Researcher: A glutamate at the start of a helix stands out in this site on an acyl-CoA thioesterase from Sphingomonadales. The binder is an antibody Fv, numbered sequentially along each chain.

Target: MPFTTRAQVRFADVDPAGIVFYPRYFEMLNGAVEDWFEQKLGMDFASMHLDHHIGVPTVKLETEFVSPSRLGDRLEITITPQRLGRTSCGISIVFTGEGRERLRAQVVLVCMDLVSHRPVEWPEGVRAAIEAGLVPA

Starting heavy and light chains: VH: QVQLVQSGAEVKKPGASVKVSCKASGYSFVFHVIHWVRQAPGQGLEWMGYIAAGPGVTKYNEKFRGKATMTSDTSASTAYMELSSLRSDDTAVYYCARLEGYRKPLAYWGQGTTVTVSS VL: DIVMTQSPSTLSASVGDRVTITCKASQDIDDYLAWYQQKPGKAPKLLISDADDLQSGVPSRFSGSGSGTEFTLTISSLQPDDFATYFCQQYDETPLTFGQGTKLEIK

Predicted structure:
């Protein structure tokens, strides 16, 4: 099953016309990735970073803005893992509101050791959880 | 040091169930997967499946689907395997084990739990 | 499922002998092959990973070789402590599967 989380478009997210200023989507996107790790993959970011010194930087992001989002909109953010390498993971992220697609993104995440700053293997439990949800493109 | 300590031996009657525990220490339990392996008397080793301790994701060897149920309790750093509808051919030693890492073999083993099913 | 076939099933040898145990996989498993030692009443002990990578604390008289479908475990000079049953195991894909075992008896 794909993972879905939610965000609401707030006053700070919009331009004077009440339309989402596009960089705010990427803050929501990052929040959704954090929700995915905690709620589906069994590992919150604070524990990973502070206790285990593992980071998950985004190394590639491709985005298509499909339709505008407005102040007060309730967005669903759906994450679908599509590829899983030794140290990397390719995911699809789609924002929808009122049943309409707002933004679609292709994202590559890397598992990184924060001490050495080198890519490392995904923790075994995280890998197993990603594999269970894989939907090849 | 990585350590897996299993619950004690069990003697059960046919039709009963049993729940074996595997308490982990010396590593981050939520990051790792616990595998279960059985060994019937005088027999070789059979992989039963695994549980990813953090998210609770399981994968079963099809031979044991419906017989075994694997769970975990992250607050206790403990994995469990429950065997249902016990039969005499379920008599075996049951091991929990952990991989060394991704695409690595089972390196850390519990001491084993003997389950004996007799009338 | 990947079938792992060991030979011989039983091996008798004297202290000081060089012994070889073989393991055959039903398909190419690259080097995802481990060797275990098991003594009566004990859990298996990992000796070798990745076909030829000796585990820390394992005596250097143990060695492994092979890739693909054929693998060997060699004990160069057999010691009394080496009396045990030996298993190979593939970890290329699930279900993980083991060889049927080789019982090494010391004369």
């Amino acid at each position: 099953m794909p993972f879905t989380t939610r965000a609401q478009v707030r006053f700070a997210d919009v331009d004077p016309a009440g339309i989402v200023f596009y960089p705010r989507y990427f803050e929501m996107l990052n929040g959704a990735v954090e929700d995915w790790f905690e709620q589906k993959l069994g590992m919150d970011f604070a524990s990973m970073h502070l206790d285990h010194h593992i980071g998950v930087p985004t190394v590639k992001l491709e985005t298509e803005f499909v339709s505008p989002s407005r102040l007060g909109d309730r967005l669903e953010i759906t994450i679908t893992p599509q590829r899983l390498g030794r140290t990397s993971c390719g995911i699809s992220i789609v924002f929808t509101g009122e049943g309409r697609e707002r933004l679609r993104a292709q994202v590559v995440l890397v598992c990184m050791d924060l001490v050495s700053h080198r890519p490392v293997e995904w923790p075994e439990g995280v890998r197993a959880a990603i594999e269970a949800g894989l939907v090849p493109a | 040091q990585v350590q897996l300590v299993q619950s004690g031996a069990e003697v059960k009657k046919p039709g009963a169930s049993v729940k074996v525990s595997c308490k982990a220490s010396g590593y981050s339990f939520v990051f790792h997967v616990i595998h279960w392996v059985r060994q019937a008397p005088g027999q070789g080793l059979e992989w039963m499946g695994y549980i990813a301790a953090g998210p609770g994701v399981t994968k079963y060897n099809e031979k044991f689907r419906g017989k075994a149920t694997m769970t975990s309790d992250t607050s206790a750093s403990t994995a469990y395997m429950e065997l249902s509808s016990l039969r005499s051919d379920d008599t075996a030693v049951y091991y929990c084990a952990r991989l060394e890492g991704y695409r690595k073999p089972l390196a850390y083993w519990g001491q084993g739990t003997t389950v004996t099913v007799s009338s | 499922d990947i079938v792992m076939t060991q030979s011989p099933s039983t091996l008798s040898a004297s202290v000081g002998d060089r012994v070889t145990i073989t393991c055959k996989a039903s398909q190419d498993i690259d080097d995802y092959l481990a060797w275990y030692q098991q003594k009566p009443g004990k859990a298996p002990k990992l000796l070798i990973s990745d076909a030829d990578d000796l585990q820390s604390g394992v005596p250097s008289r143990f060695s492994g070789s092979g890739s693909g479908t054929e693998f060997t475990l060699t004990i160069s000079s057999l010691q009394p402590d080496d009396f045990a049953t030996y298993f190979c195991q593939q970890y290329d894909e699930t279900p993980l599967t083991f060889g049927q075992g080789t019982k090494l008896e010391i004369k």

Modeller: That is target Glu124, and the heavy chain supplies the contacts around it. Every structure and outcome here is computed rather than measured.

Researcher: Is heavy Phe31→Ile better, worse or the same as the start?

Modeller: Better, by prediction, so it becomes the baseline. In CDR-H1, phenylalanine lies against target Met43, Met48, His52, Ile54 and Pro123. Isoleucine keeps Met43, His52 and the backbone hydrogen bonds to target Glu124 and Gly125. Heavy His32 gains a hydrogen bond to Glu124, while heavy Val30 leaves Met43. The smaller hydrophobe may let the loop settle better.

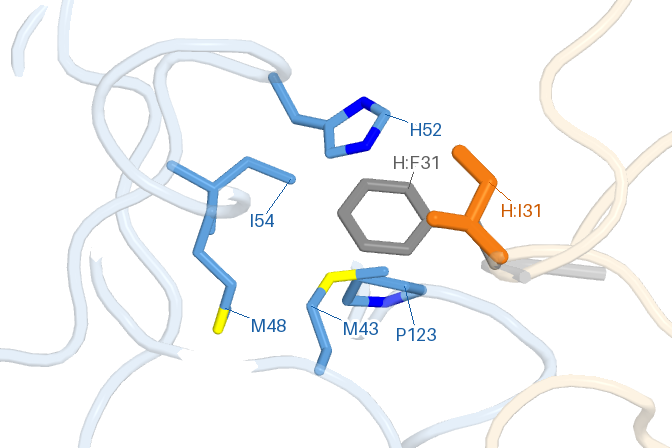
Heavy Phe31→Ile, old side chain gray and new orange, with target Met43, Met48, His52, Ile54 and Pro123 in blue. Throughout, dashed lines are the polar contacts of just the one model drawn; the text goes by what most predictions agree on, which may be fewer bonds.

Researcher: Does heavy Tyr50→Asn with Tyr102→Lys improve complementarity?

Modeller: No, predicted binding worsens sharply. In the baseline, Tyr50 in CDR-H2 rests on target Ala128, and Tyr102 in CDR-H3 meets target Arg86, Glu121 and Arg127. The variant cannot be placed reliably. Losing both rings, or putting lysine near arginines, might be responsible.

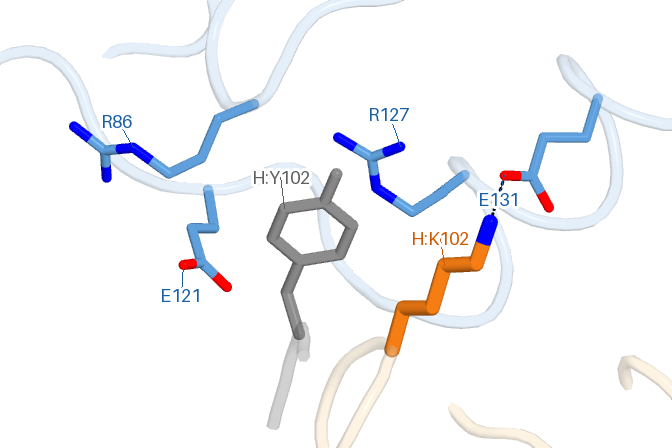
Heavy Tyr102→Lys with target Arg86, Glu121, Arg127 and Glu131.

Researcher: Describe the change in affinity from heavy Pro55→Ser with Arg103→Lys.

Modeller: Predicted affinity rises, and both swaps carry forward. Proline in CDR-H2 touches target Leu41, Gly42, Gly125 and Ala129, whereas serine keeps only Leu41. However, heavy Ala52 now meets Gly125, and heavy Ser28 hydrogen-bonds to target His52. Neither residue at heavy 103 makes a lasting contact. A more flexible loop may help, but the swaps share the credit.

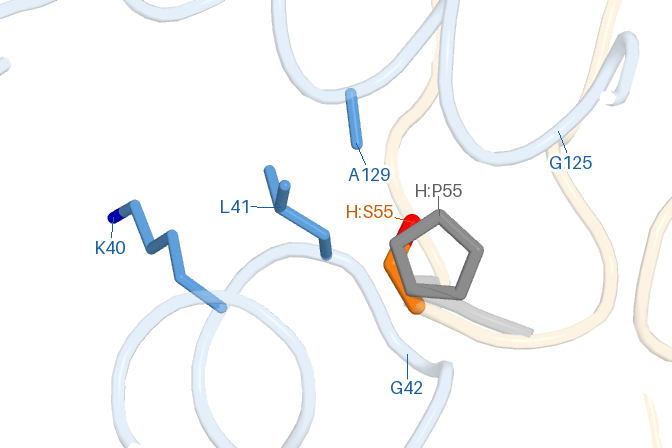
Heavy Pro55→Ser with target Lys40, Leu41, Gly42, Gly125 and Ala129.

Researcher: How does heavy Ser28→Asp with Leu99→Ser change binding?

Modeller: It boosts modelled binding, and both join the baseline. Aspartate in CDR-H1 keeps the hydrogen bond to target His52 and adds packing there. In CDR-H3, serine hydrogen-bonds to target Glu124, where leucine only leaned on it. Both look like better polar matches, although heavy Ile31 loses contact with target Pro123, and heavy Tyr102 with target Arg86.

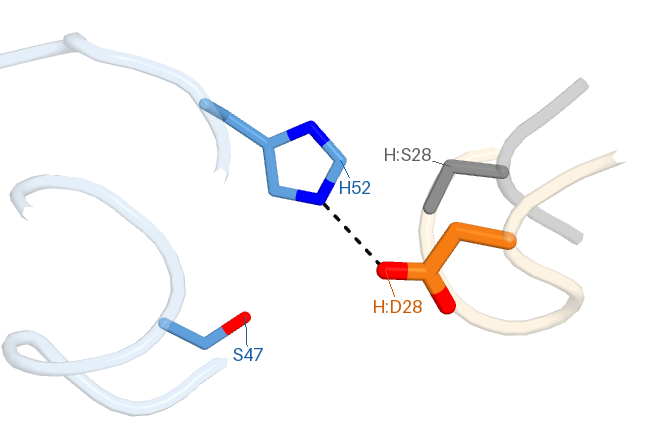
Heavy Ser28→Asp with target Ser47 and His52.

Researcher: Up, down or flat for heavy Ile31→Tyr with Val33→Asn?

Modeller: Down, as computed. Tyrosine reaches target Pro123 but loses the backbone hydrogen bond to target Glu124. Asparagine keeps valine's backbone bond and packing with that glutamate. A ring at heavy 31 may crowd the loop, which fits the first step, though asparagine could contribute.

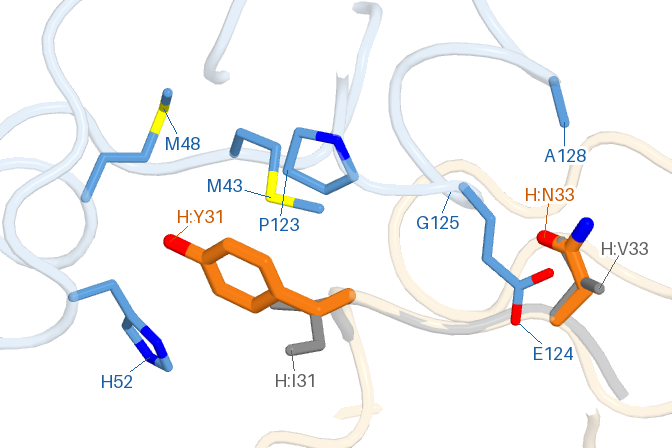
Heavy Ile31→Tyr and Val33→Asn with target Met43, His52, Pro123, Glu124 and Gly125.

Researcher: Is heavy His32→Arg better, worse or the same as the baseline?

Modeller: About the same in prediction, so histidine stays. This CDR-H1 position trades a hydrogen bond to target Glu124 for packing against it. Despite the opposite charges, no salt bridge appears.

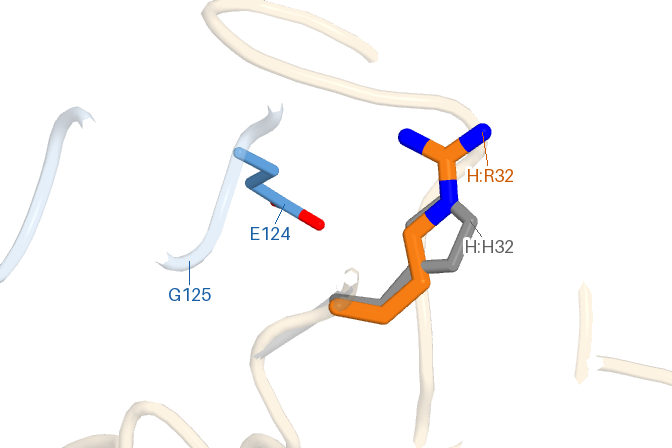
Heavy His32→Arg with target Glu124 and Gly125.

Researcher: Does heavy His32→Phe with Ala53→Pro improve the fit?

Modeller: Yes, predicted binding improves, and both are kept. Phenylalanine lies against target Glu124 in place of histidine's hydrogen bond. Heavy Ile31 regains target Pro123, and heavy Val57 reaches target Ala132. Proline, like alanine, has no stable target contact, but it may stiffen CDR-H2. Either swap could be responsible.

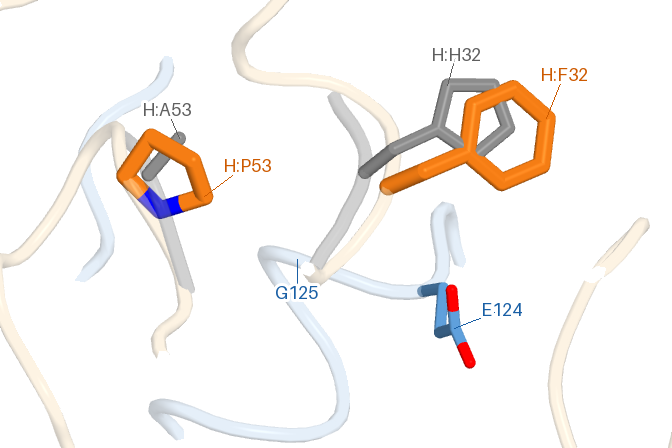
Heavy His32→Phe and Ala53→Pro with target Glu124 and Gly125.

Researcher: What happens to affinity with heavy Val30→Leu and Gly101→Asn?

Modeller: Predicted affinity falls. Valine in CDR-H1 only grazes target Gly42 and Gly125, and leucine merely adds a brush with target Met43. In CDR-H3, glycine skims target Glu124, while asparagine hydrogen-bonds to target Glu121. These contacts do not explain the decline.

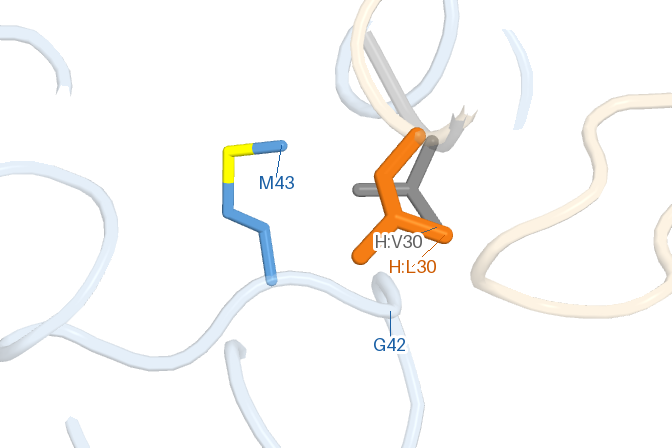
Heavy Val30→Leu with target Gly42 and Met43.

Researcher: Briefly, what does heavy Ser99→Ile do?

Modeller: It erodes computed binding. Isoleucine presses on target Glu124 but cannot replace serine's hydrogen bond, and heavy Ala52 leaves target Gly125. Heavy His35 gains a bond to Glu124, and heavy Tyr102 reaches target Arg86 and Glu121, without making up the loss. This suggests a small hydroxyl suits the carboxylate better than a hydrophobe does here.

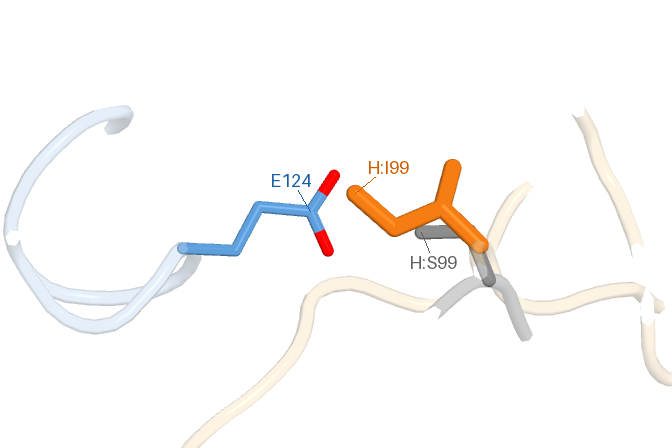
Heavy Ser99→Ile with target Glu124.

Researcher: Is heavy Tyr50→Ile with Tyr102→Asp up, down or flat?

Modeller: Down, in the prediction. Isoleucine gives up the contact with target Ala128, and heavy Ala52 loses target Gly125. Aspartate touches target Arg127 as tyrosine did, but shows no salt bridge. One or both rings probably supply useful surface.

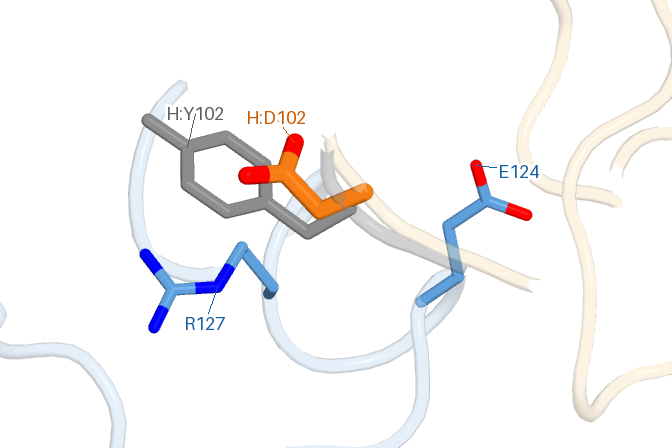
Heavy Tyr102→Asp with target Glu124 and Arg127.

Researcher: How does heavy Ser55→Gly with Ser99→Lys compare with the baseline?

Modeller: It is predicted to be far worse. Glycine exchanges packing on target Leu41 for glancing contacts with target Lys40, Leu41 and Gly42. Lysine lies against target Glu124 without serine's hydrogen bond, and heavy Ala52 loses target Gly125. Lysine may be too long to use its charge here, though glycine may share the blame.

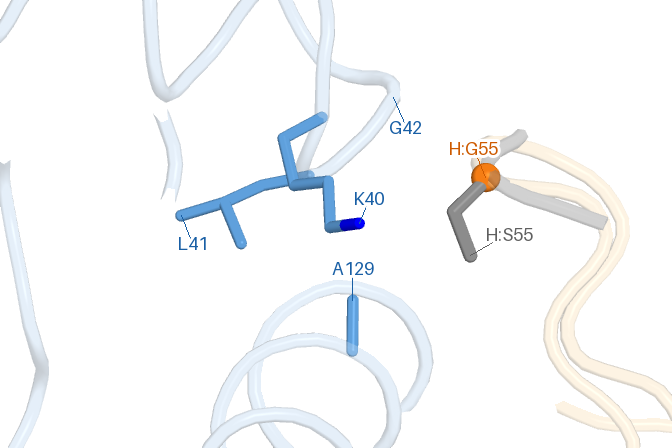
Heavy Ser55→Gly with target Lys40, Leu41, Gly42 and Ala129.

Researcher: Does heavy Gly101→Gln improve complementarity?

Modeller: No, modelled binding worsens. Glycine brushes target Glu124, and glutamine adds only a faint touch on target Glu121. The loop may need glycine's small size or backbone freedom.

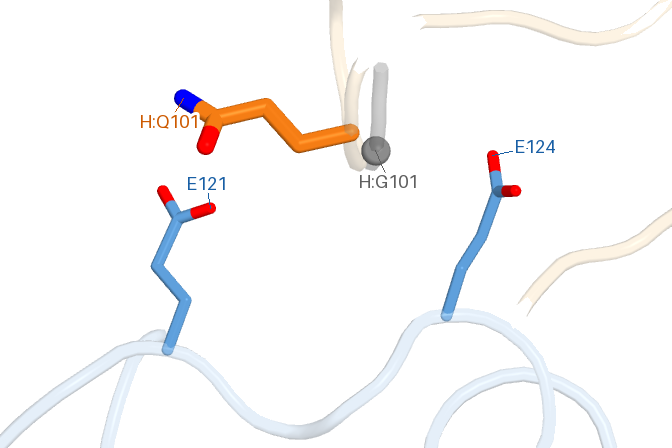
Heavy Gly101→Gln with target Glu121 and Glu124.

Researcher: Describe the effect of heavy Gly101→Asn alone.

Modeller: Predicted affinity falls, even without the swap at heavy 30. Asparagine again replaces a light touch on target Glu124 with a hydrogen bond to target Glu121. Losing glycine apparently costs more than that bond returns.

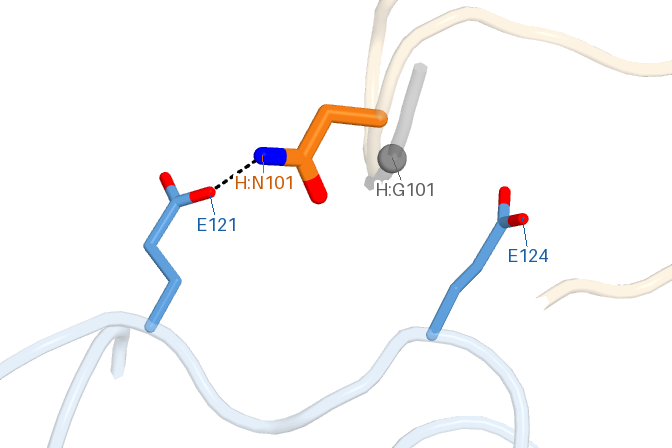
Heavy Gly101→Asn with target Glu121 and Glu124.

Researcher: How does heavy His35→Asn with Ala52→Phe change binding?

Modeller: It severely erodes predicted binding. In the baseline, His35 in CDR-H1 hardly reaches target Glu124, and Ala52 in CDR-H2 sits against target Gly125. No trustworthy arrangement emerges for the variant. Phenylalanine may not fit so close to the helix, but the histidine swap could also matter.

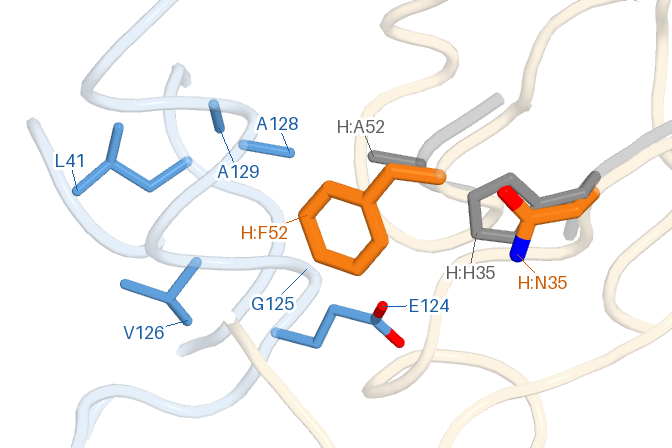
Heavy His35→Asn and Ala52→Phe with target Leu41, Glu124, Gly125, Ala128 and Ala129.

Researcher: Which design ranks best overall?

Modeller: The one with heavy Ser28→Asp, Phe31→Ile, His32→Phe, Ala53→Pro, Pro55→Ser, Leu99→Ser and Arg103→Lys, and an unchanged light chain. It is predicted to bind far better than the start, with a confidently modelled interface.

Its sequences: VH: QVQLVQSGAEVKKPGASVKVSCKASGYDFVIFVIHWVRQAPGQGLEWMGYIAPGSGVTKYNEKFRGKATMTSDTSASTAYMELSSLRSDDTAVYYCARSEGYKKPLAYWGQGTTVTVSS VL: DIVMTQSPSTLSASVGDRVTITCKASQDIDDYLAWYQQKPGKAPKLLISDADDLQSGVPSRFSGSGSGTEFTLTISSLQPDDFATYFCQQYDETPLTFGQGTKLEIK

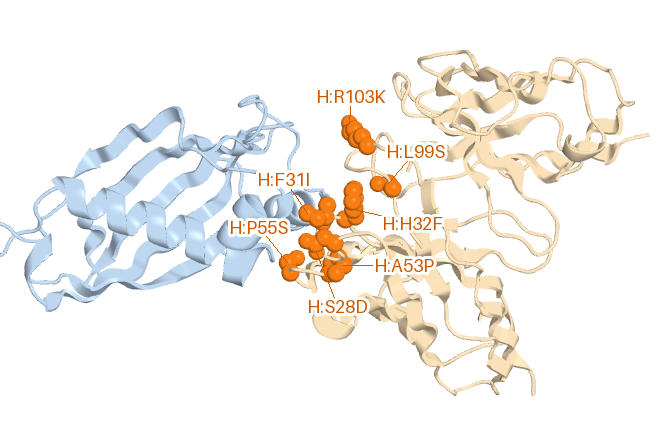
The final complex, target pale blue and binder pale orange, with side chains that differ from the start as orange spheres.

Researcher: What does this target want from a binder?

Modeller: The predictions favor a close fit around target Glu124 and Gly125, with backbone hydrogen bonds from heavy Ile31 and Val33, a hydroxyl from heavy Ser99, and packing from heavy Phe32 and a small heavy Ala52. At heavy 31 they prefer a branched hydrophobe to a ring against target Met43.

Around that core, heavy Asp28 offers a polar partner to target His52, and heavy Ser55 touches target Leu41. Heavy Tyr50, Val57 and Tyr102 lay aromatic and nonpolar surface along the target helix at Arg127, Ala128, Ala129 and Ala132.

The predictions argue against isoleucine at heavy 99 and against replacing heavy Gly101 with an amide side chain. Less certainly, because the evidence comes from paired swaps, they disfavor lysine at heavy 99, bulk at heavy 52 and removing both tyrosines.